Designing a minibinder for rice DEAD-box RNA helicase 50

The target is the helicase ATP-binding domain of DEAD-box ATP-dependent RNA helicase 50 from Oryza sativa subsp. japonica.

Target sequence: YRPVLEGKSCIIGDQSGSGKTLAYLCPVVQNLRKEEVEGLHRSSPRNPRVVVLTPTAELASQVLNNCRSISKSGVPFRSMVATGGFRQKTQLESLDQELDVLIATPGRFLYLLQEGFVQLNNLRCVVLDEVDILYGEESFEQVLHQLITVAPLTTQYLFVTATLPLDIYNKVVETFPDCELI

Starting binder: SRKTPAQKRRETAVLTRRFERKLAHFARWYGKHATGRNRDRLMREYGRIVAATTAHYEQLLAEILA

Modelled complex:
């Protein structure tokens, strides 16, 4: 995924259900490692370098498992999941540790962002996983608006999807006209 | 900076395109939503966000050209 490694915003088509998460995580993690070797960035609490938005807690757990597998077999990085639930104290304690990858459902992410429990000062990349499903939720465009508002201008956006209906494609390119379709 | 003039032109072009994209998004979003009882509040928010985004763009542009 050469354009992903170059920091370009991309639409990534998923031809297989089994490999899609590794296909985007590997270049994303490689870019974080490159920045660390160059001395440009370091982990900090509450300020993830990567945000992954998934439509369901189940998909978020799958992404977390892949992140942990990559972290164990390579340069370590810290990831966590934030999805719905009543264990706010535990979630906030986890956010207070150094954080590289935050994997969240859109509603939980928006709550954490609006309440100031998550900040985007170190954000390098946003992954929107299962974009066709994400755009199916009426509230998603509000979440995306808040994300775009707060994210640095240097932020890369990756749109991952198995299918890309024309109306969703048009919405993505309206906001991100320089996205490359892979 | 050790960047060549060509590198500076390329980087400024990318940054400017991202800035214009972000402003275009704000214009569309606030144009759609700043209606009715929310209009005055959202138009103030729009003004603040445009100003903050512009200031950040100018800072990053200056860093590229330095």
């Amino acid at each position: 995924y050469r354009p992903v490694l170059e920091g370009k915003s991309c639409i990534i088509g998923d031809q297989s259900g089994s490999g899609k998460t590794l296909a985007y995580l590997c270049p994303v993690v490689q870019n974080l490692r490159k920045e660390e070797v160059e001395g440009l960035h370091r982990s900090s609490p509450r300020n993830p370098r990567v945000v992954v938005l998934t439509p369901t807690a189940e998909l978020a757990s799958q992404v977390l498992n892949n992140c942990r597998s990559i972290s164990k077999s390579g340069v370590p990085f810290r990831s966590m999941v934030a999805t719905g639930g009543f264990r706010q104290k535990t979630q906030l304690e986890s956010l207070d540790q150094e954080l590289d990858v935050l994997i969240a459902t859109p509603g939980r992410f928006l709550y954490l962002l609006q309440e100031g429990f998550v900040q985007l000062n170190n954000l390098r990349c946003v992954v929107l996983d299962e974009v066709d499903i994400l755009y199916g939720e009426e509230s998603f465009e509000q979440v995306l608006h808040q994300l775009i508002t707060v994210a640095p201008l240097t932020t890369q956006y990756l749109f991952v999807t198995a299918t890309l209906p024309l109306d969703i494609y048009n919405k993505v390119v309206e906001t991100f006209p320089d996205c490359e379709l892979i | 900076s050790r960047k060549t003039p060509a590198q500076k032109r390329r980087e400024t072009a990318v940054l400017t395109r991202r800035f214009e994209r972000k402003l275009a998004h704000f214009a569309r979003w606030y144009g759609k939503h700043a209606t009715g009882r929310n209009r005055d509040r959202l138009m103030r928010e729009y003004g603040r966000i445009v100003a903050a985004t512009t200031a950040h763009y100018e800072q990053l542009l200056a860093e590229i050209l330095a």

All structures and effects on binding here are computer predictions, not measurements.

Round 1. Problem: What does F26R, in the binder's first helix, do to the starting design? Solution: The variant is predicted to bind far more weakly. F26 rests against target H145 and T149, whereas with arginine the binder cannot be placed reliably. A flexible, charged chain is probably a poor substitute for a nonpolar ring against this target helix.

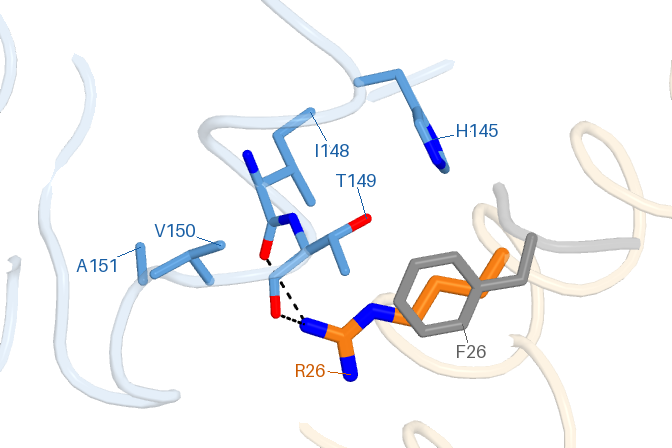
F26R near target H145, I148 and T149, with the old side chain gray, the new one orange and target residues blue. Throughout, dashed lines are the polar contacts of just the one model drawn; the text follows the consensus of the predictions, so the two can differ.

Round 2. Problem: How does the neighboring replacement H25Y fare? Solution: It is predicted to bind more tightly and becomes the current lead. Like histidine, tyrosine hydrogen-bonds to target H145 and lies against H145, I148 and T175. Its larger ring may fill that space better. Elsewhere, binder R18 and F19 gain packing against target T154 and L153, respectively.

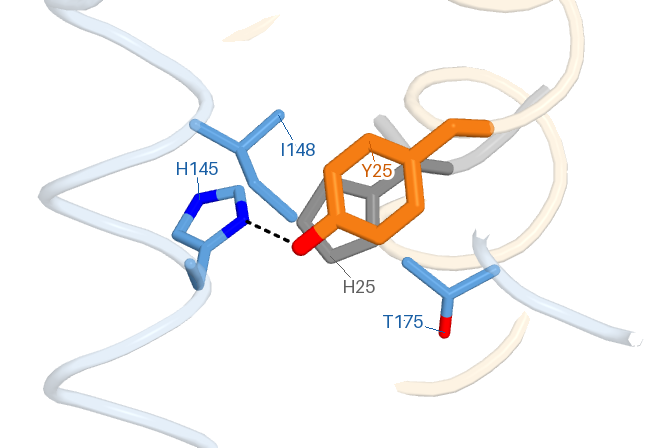
H25Y with target H145, I148 and T175.

Round 3. Problem: What follows from Y30P+E45F, a replacement in each binder helix? Solution: Much weaker binding is predicted. In the current lead, Y30 touches and hydrogen-bonds to target H145, which E45 only grazes; the variant has no dependable bound structure. Proline removes the ring and hydroxyl and may distort the helix, but its effect cannot be separated from that of F45.

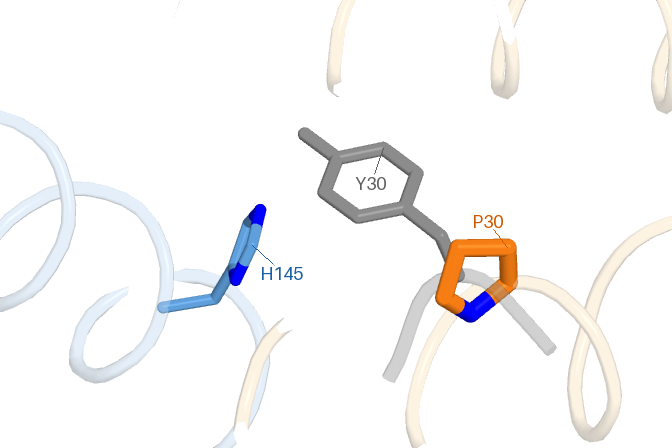
Y30P beside target H145, with the variant overlaid on the earlier design's pose.

Round 4. Problem: What about Y30N+H56M? Solution: This pair is predicted to bind more weakly. The shorter N30 loses tyrosine's hold on target H145. In the binder's second helix, M56 keeps histidine's contact with target P152 and adds L153, although binder Y57 loses that leucine. The loss at H145 is a plausible cause, but neither replacement is tested alone.

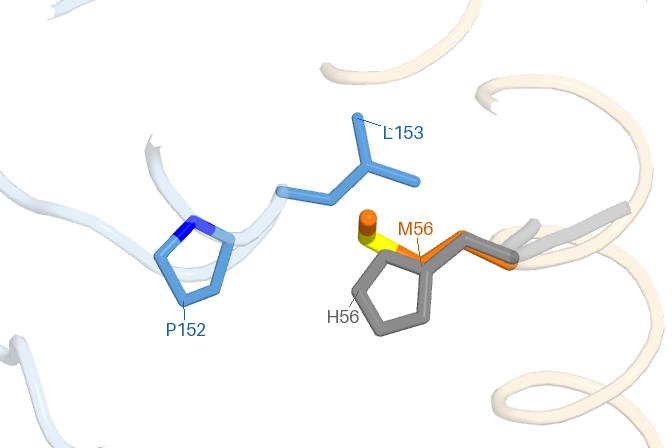
H56M with target P152 and L153.

Round 5. Problem: What happens with L60G, near the end of the binder's second helix? Solution: Predicted binding is about the same, and the current lead stays. Glycine gives up leucine's contact with target L153, and binder W29 slips off target Q142. L60 seems dispensable, perhaps because other binder residues also cover L153.

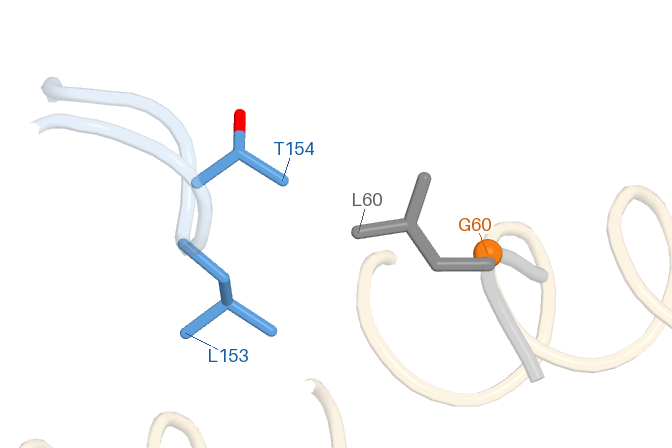
L60G near target L153 and T154.

Round 6. Problem: How does the first helix respond to R17V+F26R? Solution: The variant is predicted to bind much more weakly, and its placement is uncertain. Valine cannot make R17's salt bridge to target D178, and the F26 ring again disappears from H145 and T149. Since F26R alone does similar damage, this says little about position 17.

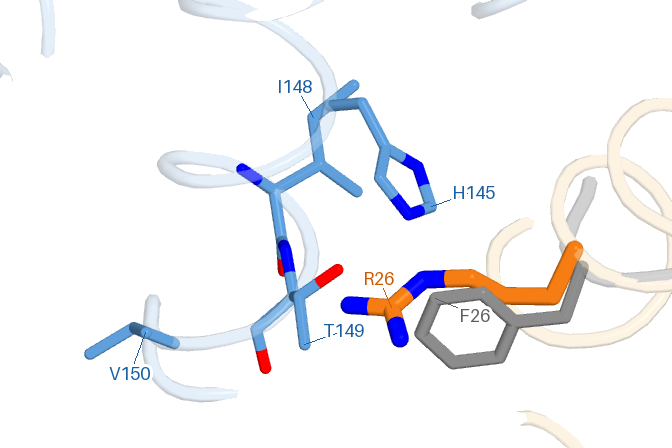
F26R near target H145, I148 and T149, with the variant overlaid on the earlier design's pose.

Round 7. Problem: Where does K22Q+H56K leave the binder? Solution: It is expected to bind more weakly. K22 hydrogen-bonds to the backbone of target I148 and A151, where a helix gives way to a loop and carbonyl oxygens can welcome a positive charge. Neutral Q22 keeps the I148 bond but loses the A151 bond and the packing against I148. K56 loses target P152, while binder R18 drops its bond to the L153 backbone and W29 leaves Q142. Either replacement could be responsible.

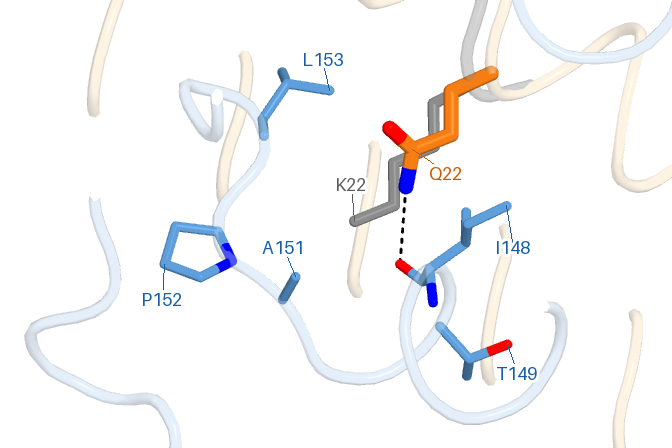
K22Q with target I148, T149, A151, P152 and L153.

Round 8. Problem: What is the effect of W29V in the first helix? Solution: The prediction is for far weaker binding. Tryptophan spans target Q142 and H145, but valine scarcely reaches H145, and binder Y30 loses its hydrogen bond to that histidine. A broad ring here appears both to cover the target and to support its neighbor.

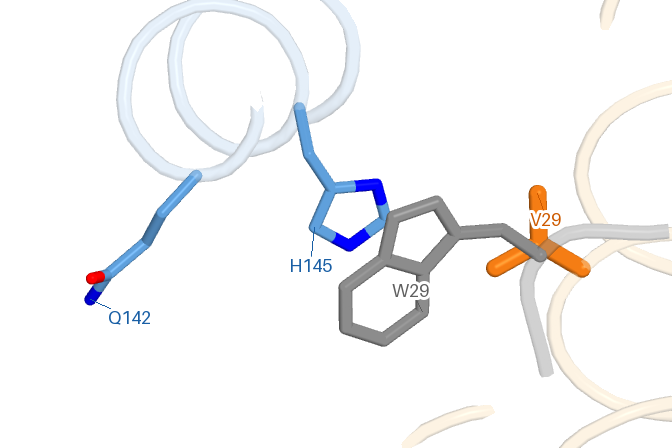
W29V with target Q142 and H145.

Round 9. Problem: What comes of R18H+H56E? Solution: The pair is predicted to bind more tightly and becomes the current lead. R18 hydrogen-bonds to the backbone of target G7, L153, T154 and T155; H18 gives up those bonds and nestles against L153 and T154. E56 keeps the P152 contact and adds both packing and a backbone hydrogen bond at L153, plausibly with its carboxylate accepting from the amide. Binder R21 also gains target F176. The credit cannot be divided, but arginine's bonds are evidently not essential.

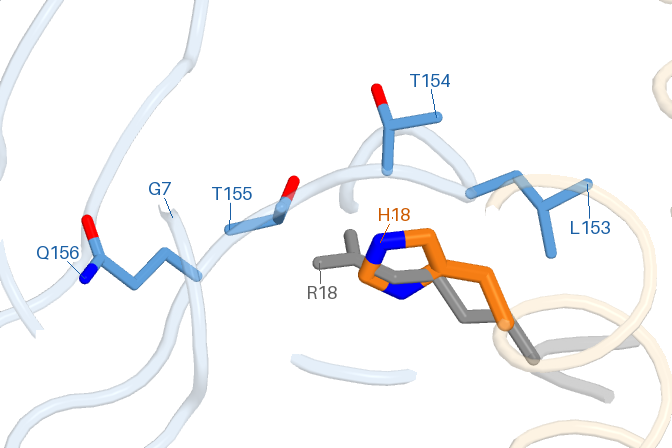
R18H with target G7, L153, T154, T155 and Q156.

Round 10. Problem: Does R28F, in the first helix, alter binding? Solution: Little change is predicted, so R28 stays. Arginine hydrogen-bonds to the backbone of target E174, whereas phenylalanine simply leans against that residue. The exchange of polar for nonpolar contact seems roughly even.

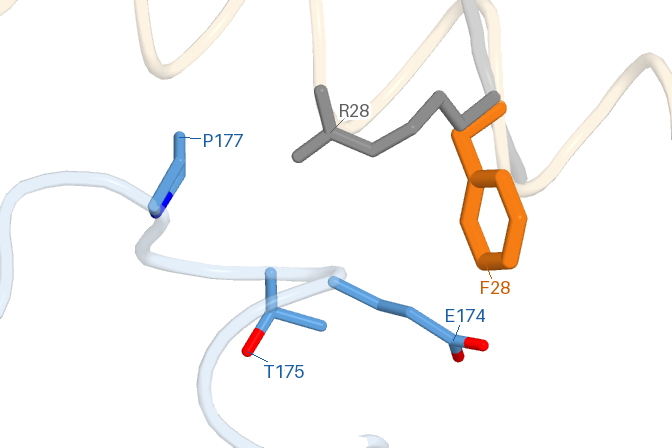
R28F with target E174, T175 and P177.

Round 11. Problem: How does F19L+E56Y compare with the current lead? Solution: It is predicted to bind far more weakly, with no trustworthy placement on the target. In the lead, F19 touches target L153, and E56 contacts P152 and L153 while bonding to the latter's backbone. Shrinking one side chain and enlarging the other may spoil the fit around this loop, though their separate effects are unknown.

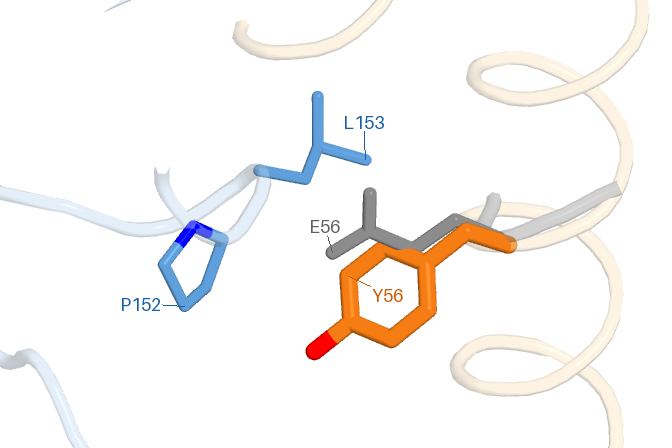
E56Y near target P152 and L153, with the variant overlaid on the earlier design's pose.

Round 12. Problem: What does Y25Q do? Solution: Predicted binding weakens. Glutamine still touches target I148 and T175 and adds a hydrogen bond to the T175 backbone, while binder W29 picks up target E141. However, both the packing and the hydrogen bond between position 25 and H145 vanish. Histidine and tyrosine each supply these, suggesting that a ring with a polar group suits the site.

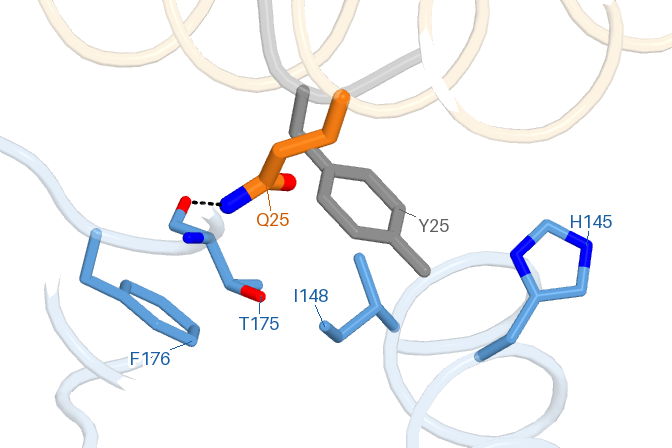
Y25Q with target H145, I148, T175 and F176.

Round 13. Problem: What results from R17H+H18L, side by side in the first helix? Solution: This variant is predicted to bind more tightly and takes over as the current lead. R17 by now has no lasting target contact, whereas H17 touches and hydrogen-bonds to target D178. L18 meets L153 and T154 just as H18 does, and its nonpolar chain may suit the target leucine better. Either or both could supply the gain.

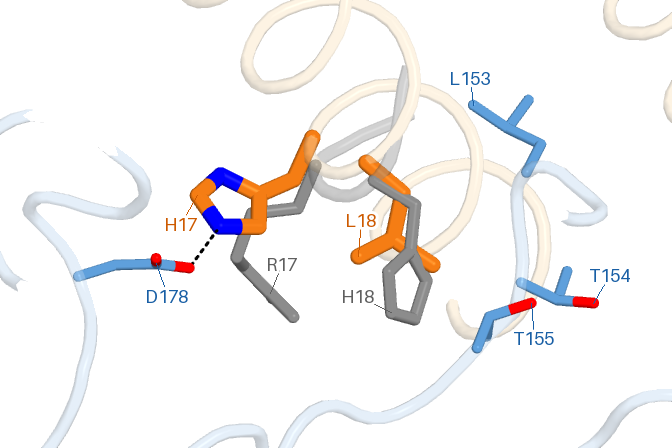
R17H+H18L with target L153, T154, T155 and D178.

Round 14. Problem: How does the binder respond to Y25P+E56R? Solution: Far weaker binding is expected, and the bound arrangement is uncertain. Proline removes the ring that meets target H145, I148 and T175, and may kink the binder's first helix. Arginine reverses the charge of the side chain bonded to the target L153 backbone. Both are plausible liabilities.

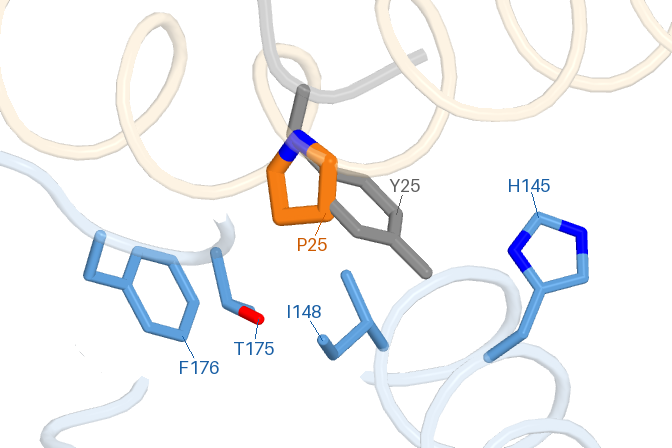
Y25P near target H145, I148, T175 and F176, with the variant overlaid on the earlier design's pose.

Round 15. Problem: What happens with W29Y+I49A? Solution: Predicted binding is essentially unchanged, and the pair is not kept. Y29 stays against target H145 and replaces tryptophan's packing at Q142 with a hydrogen bond. In the second helix, A49 loses isoleucine's contact with target T149. Unless the effects cancel, another aromatic ring serves at 29 where valine does not, and I49 adds little.

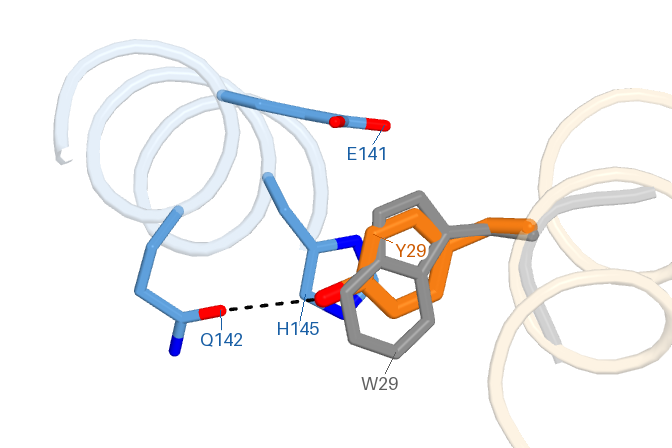
W29Y with target E141, Q142 and H145.

Round 16. Problem: What does I49T+L60M, both in the second helix, bring? Solution: The variant is predicted to bind about as well as the current lead, which stays. T49 only brushes target T149, where isoleucine sits firmly, while M60 keeps the L153 contact and adds T154. This fits the earlier tolerance at both positions.

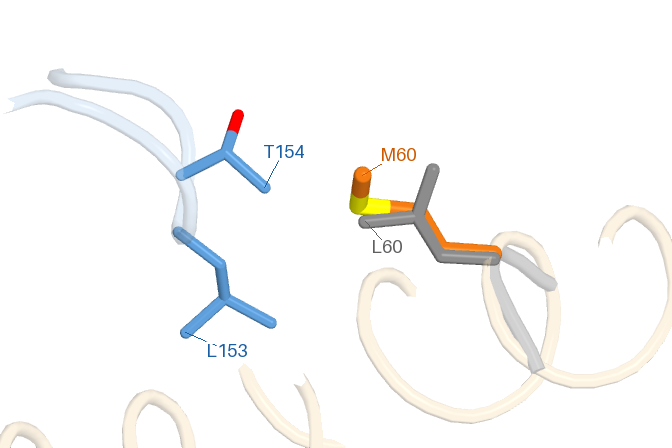
L60M with target L153 and T154.

The best design is that of round 13, which differs from the start by R17H+R18L+H25Y+H56E. It is predicted to bind far more tightly than the starting binder, with a confidently modelled interface.

Final binder: SRKTPAQKRRETAVLTHLFERKLAYFARWYGKHATGRNRDRLMREYGRIVAATTAEYEQLLAEILA

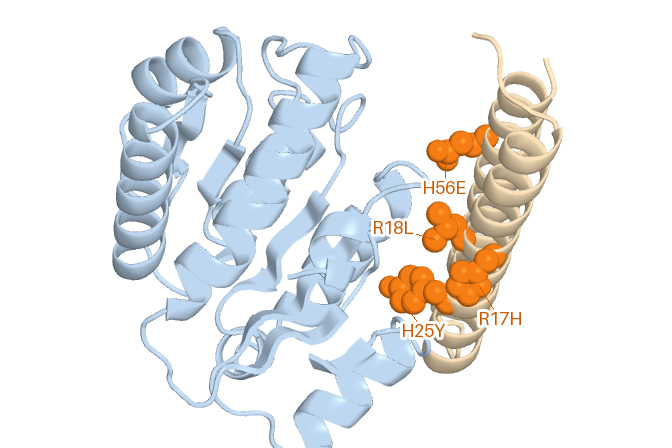
The final complex, with the target pale blue, the binder pale orange and side chains that differ from the start as orange spheres.

The predictions favor an aromatic cluster around target H145: tyrosine at binder position 25, phenylalanine at 26 and a large ring at 29. Y30 probably helps too, although it is never changed alone.

At the target loop from A151 to T154, they favor nonpolar L18 and F19, K22 bonding to the I148 and A151 backbone, and E56 bonding to that of L153. Binder H17 and R21 engage target D178. These preferences are less certain, since they rest on paired replacements or, for R21, contacts alone.

Binder positions 28, 49 and 60 appear tolerant. The predictions argue against arginine at 26, valine at 29 and glutamine at 25 and, more tentatively, against proline in the first helix or a positive charge at 56.